# Side-chain swaps in a minibinder against ribosomal protein uS7c

The target was small ribosomal subunit protein uS7c from Pleurastrum terricola: MSRRRTPKKRVIAPDALYNSVLVHTIVNHLMKKGKKSLAYMMFYETLSEIKQKTEQDPLEVIQKAVNNVRPLVIVKSRRVSGSTRQVPLSVDYEIGVALAIRWILAACRKRVGKSMISKMTNEFLDASKNIGNAIRKKDEIAKMAQANRAYARF

The starting design was a 92-residue minibinder: DDEEYKEYIDLIKEAKRMLKALEKNPKRLPSDYVNNEIINIFALLGEVRKALKKAKSDSPDVVYLAKGYKELKAEATKFIVKFYKEEEEKLQ

Co-folded model of the target and the binder:
Amino acid sequence: MSRRRTPKKRVIAPDALYNSVLVHTIVNHLMKKGKKSLAYMMFYETLSEIKQKTEQDPLEVIQKAVNNVRPLVIVKSRRVSGSTRQVPLSVDYEIGVALAIRWILAACRKRVGKSMISKMTNEFLDASKNIGNAIRKKDEIAKMAQANRAYARF
Amino acid sequence: DDEEYKEYIDLIKEAKRMLKALEKNPKRLPSDYVNNEIINIFALLGEVRKALKKAKSDSPDVVYLAKGYKELKAEATKFIVKFYKEEEEKLQ
């Protein structure tokens, strides 16, 4: 009769609430010294540029970029048998999203360019295509985790 | 060119009216709808900013448009901050 019951699992799929949480999270990571109004203004200017360049829903571009950068594994320094080693650790979804946003914004700040808005536009577009500096950071971490897999417990 | 500034002045007035409508009923509108309207407002602001940078003089229309630009930008930013403050409270 009805597979149409509202499954709770699909609440994490893109919807109105998810988009607001994503924007809020990105703005909090973008914000410096409590300048929340500036961070929101910069981010919405970035969204409008993405819309102009791609003619796509800019929030979908942001979602794809974050999902592409989101790590499944990281490394942490741990003492193993008297030596400091880089130990692979699995990453849950929420921590992975926060890391992805942090890496994307760090990549934006390192870009050569005239404005932070232009830097964010280009990095989010690149990340949505699975390229760019944030993706290279994710790949570097994944390679490091693979190189140290002998110390992993997963 | 002079008609371009008058068209932007009208678009700014329309955008301010839309923003006031959003302010009246922020909880009754879907967040995706609100986000799309705000993105469109910032797209308009970007176009107006480019037009103002090309202006060679401070004609009455240019001055009026510049005032409207600043007012709409401030109002939209204030709305965003308030909207997400309320959304943050829901997540607690």

The site was a largely helical surface spanning target residues D15 to H24 and K36 to L59, with Y40 and Y44 near its middle. The binder covered it with helices 2 and 3. All structures and binding outcomes here came from computation, and none was measured. Each mutant was built on and compared with the template, meaning the best design so far.

## The target surface from M41 to Q52

When F42→M was assessed, the mutant was predicted to bind far less strongly than the template. In helix 2, F42 had rested against target Y44 and E45; with methionine, the binder could not be placed reliably. A broad, rigid ring probably supported this surface in a way that a flexible chain could not.

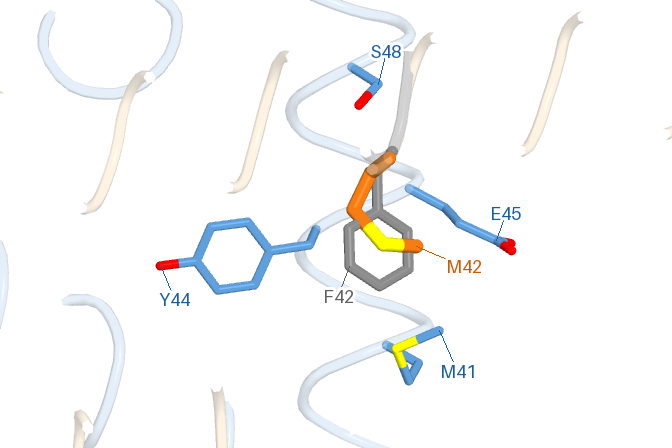
The F42→M swap beside target M41, Y44, E45 and S48, with the old side chain gray, the new one orange and target residues blue. Throughout, dashed lines are the polar contacts of just the one model drawn; only those that persist from model to model count as bonds in the text.

There was reason to expect that K50→R made binding neither stronger nor weaker. The helix 2 lysine had only grazed target Q52, whereas arginine formed a hydrogen bond to it. Elsewhere, binder D32 lost its hydrogen bond to target N19, which may have offset the gain. The template kept K50.

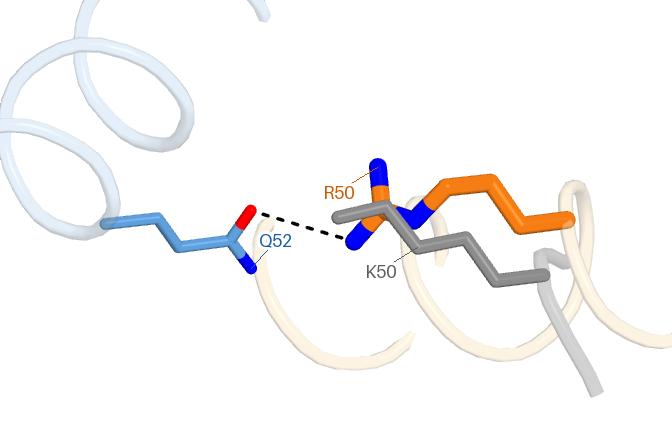
The K50→R swap beside target Q52.

In the computational screen, K73→Y was predicted to weaken binding. From helix 3, K73 had lain against target M41 and formed a salt bridge with target E45. Tyrosine kept the M41 contact but had no charge to offer. Binder R49 paired with E45 instead, apparently without replacing what the lysine had supplied.

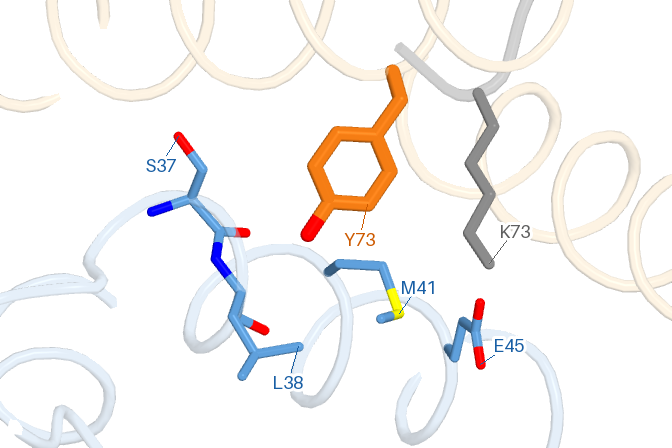
The K73→Y swap among target S37, L38, M41 and E45.

The modelled N40→W mutant engaged the target less strongly than the template did. N40, in helix 2, had made a hydrogen bond to target K51. With tryptophan that bond disappeared, the binder shifted, and the new ring merely brushed target K8. The bulky indole seemed a poor substitute for a small amide able to accept a hydrogen bond from lysine.

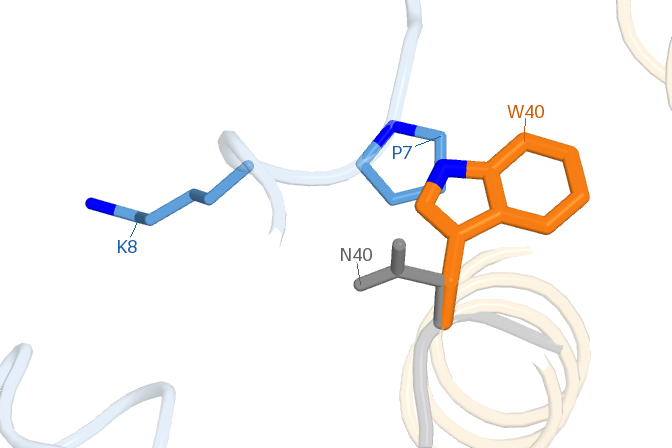
The N40→W swap near target P7 and K8, with the old binder laid onto the new pose.

## The target's tyrosines and the K51 flank

For Y84→L, the predicted outcome was a large loss of affinity. Y84, in helix 3, had nestled among target S20, V23, Y40 and Y44 and made a hydrogen bond to Y44. The leucine mutant had no dependable binding pose. Leucine offered neither a flat ring nor a polar group, and either omission could have mattered.

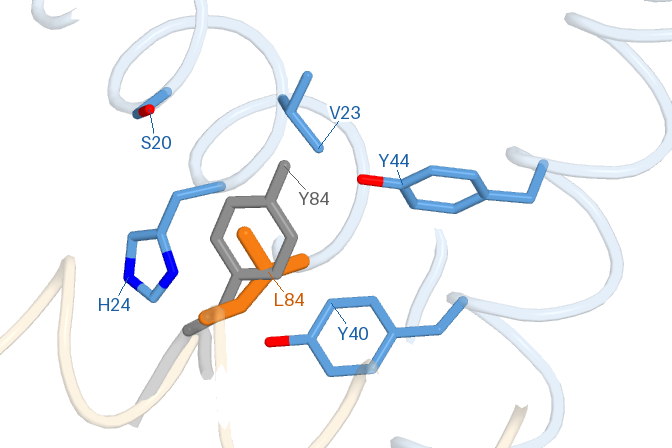
The Y84→L swap among target S20, V23, H24, Y40 and Y44.

Predicted affinity after N40→Y stood below that of the template. The hydrogen bond to target K51 was lost again, and the new tyrosine made no lasting contact with the target. Its hydroxyl could in principle have accepted such a bond, but probably sat too far from the binder's backbone to stand in for the amide.

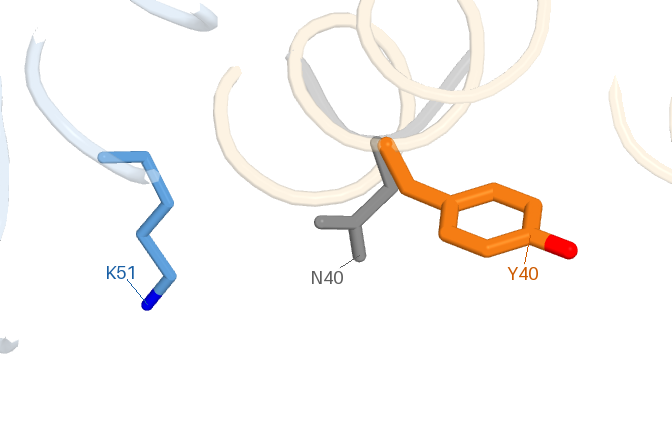
The binder's N40→Y swap beside target K51.

Assessed next, the A43→R mutant was predicted to bind less strongly than the template. The helix 2 alanine had scarcely reached target S48, while arginine lay against target Q52. That contact did not explain the decline, although a long, positively charged chain near target K51 may have been unfavorable.

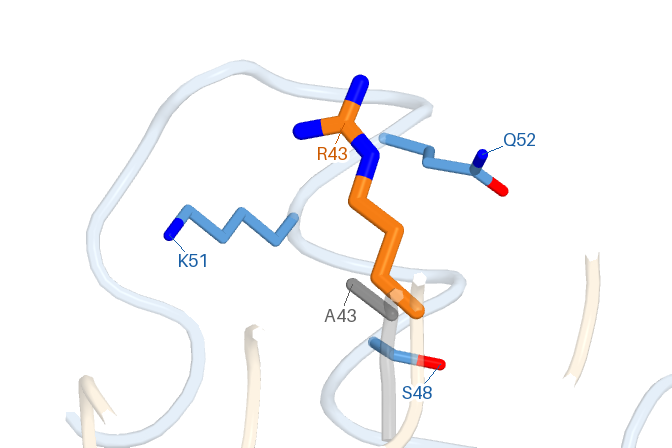
The A43→R swap beside target S48, K51 and Q52.

I80→H was expected to make binding much weaker. From helix 3, I80 had pressed against both target Y40 and Y44, and with histidine no trustworthy pose emerged. A polar ring was probably ill suited to a place where a branched hydrocarbon had covered two aromatic side chains.

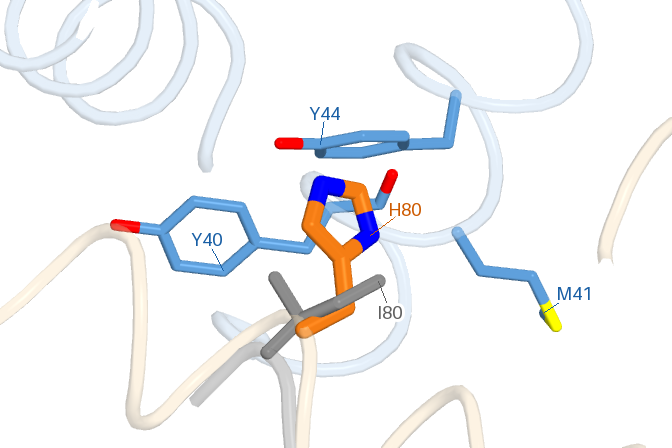
The I80→H swap near target Y40, M41 and Y44, with the mutant laid onto the earlier design's pose.

The screen predicted that Y84→H would strengthen binding. Histidine retained tyrosine's contacts with target S20, V23 and Y40 and the hydrogen bond to target Y44, although it no longer packed against that ring. Binder E87 also came to rest on target S20. Taken with the leucine mutant, this suggested that position 84 suited a ring capable of hydrogen bonding, and that the smaller ring fitted more comfortably. This mutant became the template.

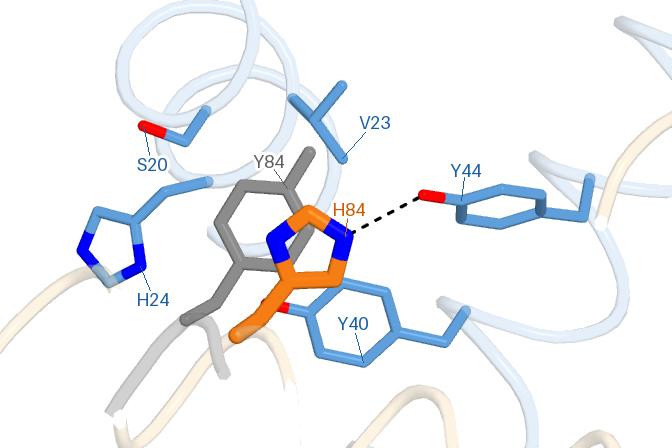
The Y84→H swap among target S20, V23, H24, Y40 and Y44.

## Helix 3 and the middle of helix 2

In the model, the E88→A mutant engaged the target less strongly than the template did. Near the end of helix 3, E88 had both touched target H24 and formed a hydrogen bond with it; alanine kept only the touch. New contacts from binder D32, H84 and L91, to target A16, Y44 and L17 respectively, apparently did not compensate for the shorter side chain and missing bond.

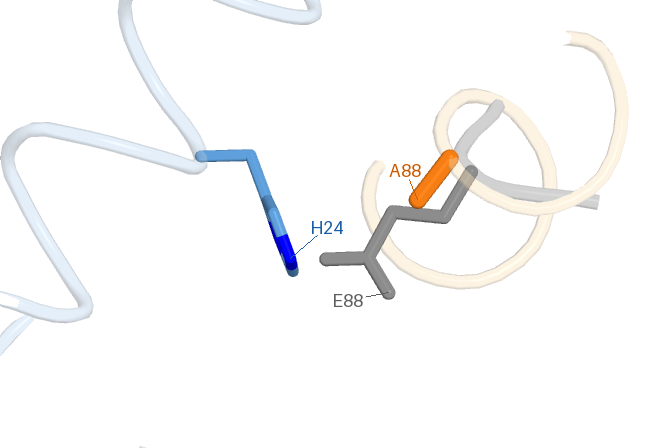
The E88→A swap beside target H24, with the old binder laid onto the new pose.

For A43→V together with E88→M, the predicted outcome was a large gain of affinity. Valine packed against target S48 and Q52, where alanine had barely reached S48. Methionine gave up the hydrogen bond to target H24 but lay across both H24 and V21. Binder L91 gained a contact with target L17, while binder I39 lost one with S48.

Both swaps added nonpolar surface, which plausibly improved the fit, and the hydrogen bond at position 88 proved dispensable in this setting. Neither swap was tested alone, so the credit could not be divided. Both passed into the template.

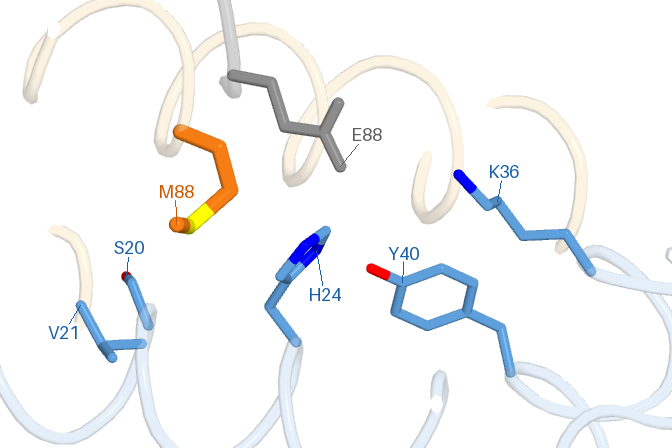
The E88→M swap of the double mutant among target S20, V21, H24, K36 and Y40.

Computed affinity after I80→T fell below that of the template. Threonine still touched target Y40 and Y44, and binder H84 gained packing against Y44, so the pattern of contacts did not account for the loss. Threonine was smaller and more polar than isoleucine, however, and like the histidine mutant it pointed to a preference for nonpolar bulk here.

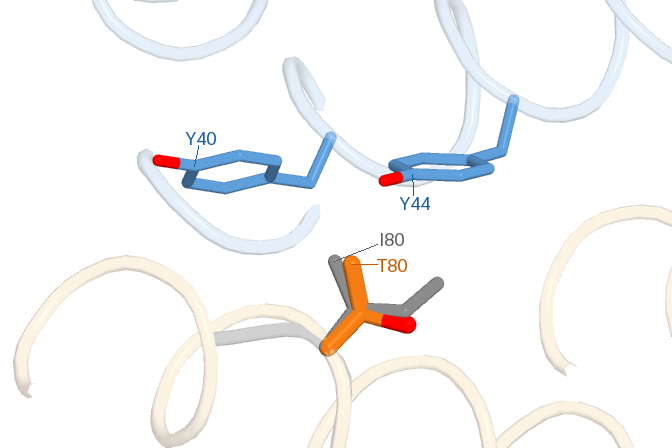
The I80→T swap beside target Y40 and Y44.

When N40→W and M88→N were assessed together, the mutant was predicted to bind far less strongly than the template. Tryptophan leaned on target K51 in place of the hydrogen bond. The asparagine at 88 touched target H24 and formed a hydrogen bond to it but no longer reached V21, and binder E87 lost a hydrogen bond to target S20. N40→W had already fared poorly on an earlier template; losing the nonpolar cover over V21 may have added to the cost, but that swap was not isolated.

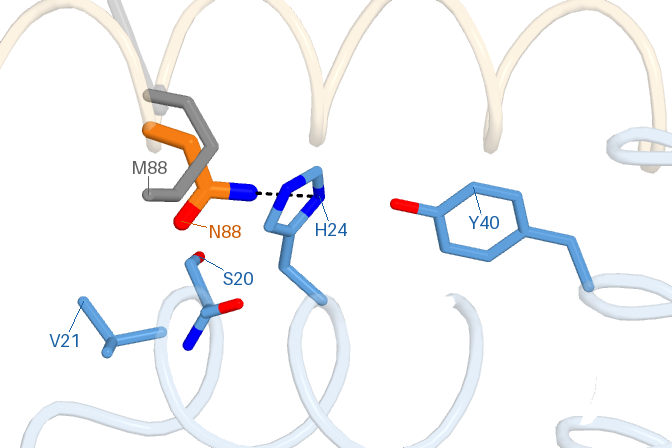
The M88→N swap of the double mutant among target S20, V21, H24 and Y40.

## The N19 and E45 sides of the site

There was reason to expect that N35→M made binding stronger. In helix 2, N35 had made a hydrogen bond to target Y44 and touched target L59. Methionine gave up the bond, kept L59 and extended to target N19 and S20. Binder D32 also gained packing against N19 and L59, and binder I39 regained target S48. Broader packing probably outweighed the lost bond, especially as binder H84 already offered Y44 a polar partner. The swap joined the template.

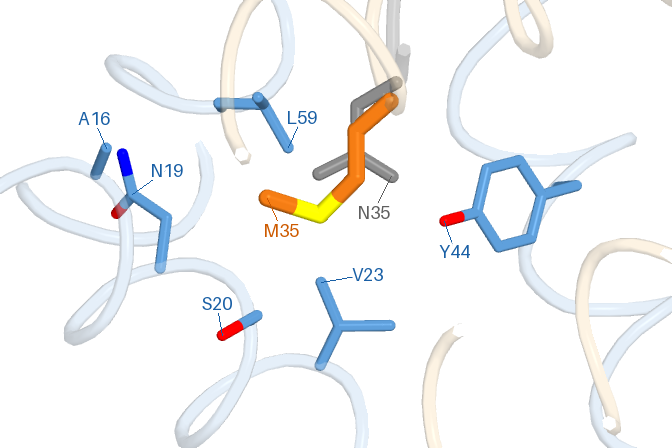
The N35→M swap among target A16, N19, S20, V23, Y44 and L59.

In the screen, K73→L was predicted to weaken binding greatly. The contact with target M41 and the salt bridge to E45 both vanished, and the binder took a different pose, with leucine against target P88, L89 and S90. Both uncharged replacements had thus fared worse than lysine, suggesting that its charge helped to hold the binder at this site.

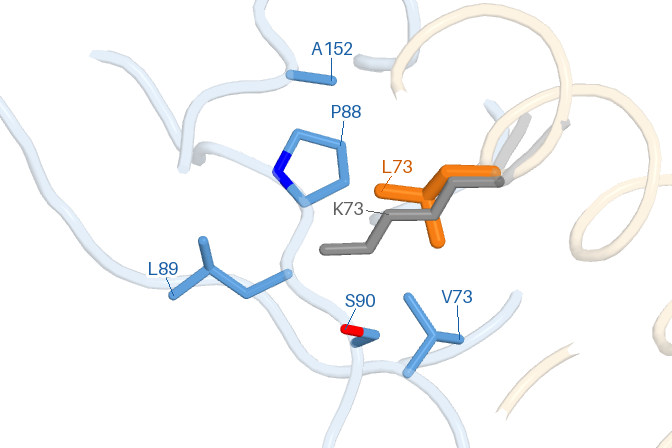
The K73→L swap near target V73, P88, L89, S90 and A152, with the old binder laid onto the new pose.

The modelled D32→N mutant engaged the target about as strongly as the template did. In helix 2, D32 had touched target A16, N19 and L59 and made a hydrogen bond to N19. Asparagine kept that bond and the L59 contact but lost the other packing. The negative charge therefore seemed to matter little, and the template kept D32.

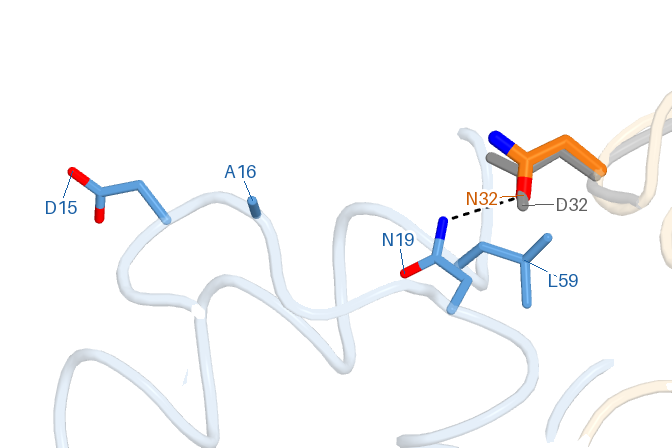
The D32→N swap among target D15, A16, N19 and L59.

## The whole interface

The best design carried N35→M, A43→V, Y84→H and E88→M. It had a confidently modelled interface and was predicted to bind far more strongly than the starting design.

Its sequence was: DDEEYKEYIDLIKEAKRMLKALEKNPKRLPSDYVMNEIINIFVLLGEVRKALKKAKSDSPDVVYLAKGYKELKAEATKFIVKFHKEEMEKLQ

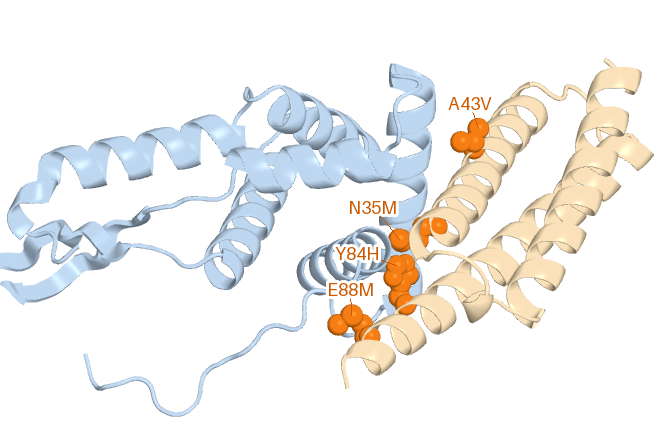
The final complex, with the target pale blue, the binder pale orange and side chains that differ from the start as orange spheres.

The predictions favored a closely packed center over target Y40 and Y44, with an aromatic ring at binder position 42, a branched hydrocarbon at 80 and a compact, hydrogen-bonding ring at 84. Binder I38 and I39 also covered Y44 but were never varied. Around this center, they favored methionine at 35, reaching target N19, S20 and L59. They also favored, as a pair, valine at 43 against target S48 and Q52 and methionine at 88 over target V21 and H24.

Two polar pairings appeared worth preserving: binder K73 with target E45, and binder N40 with target K51. Position 32 accepted either aspartate or asparagine, and position 50 either lysine or arginine. The choices to avoid, according to the predictions, were large aromatics at 40, methionine at 42, arginine at 43, uncharged residues at 73, polar residues at 80, leucine at 84 and alanine at 88.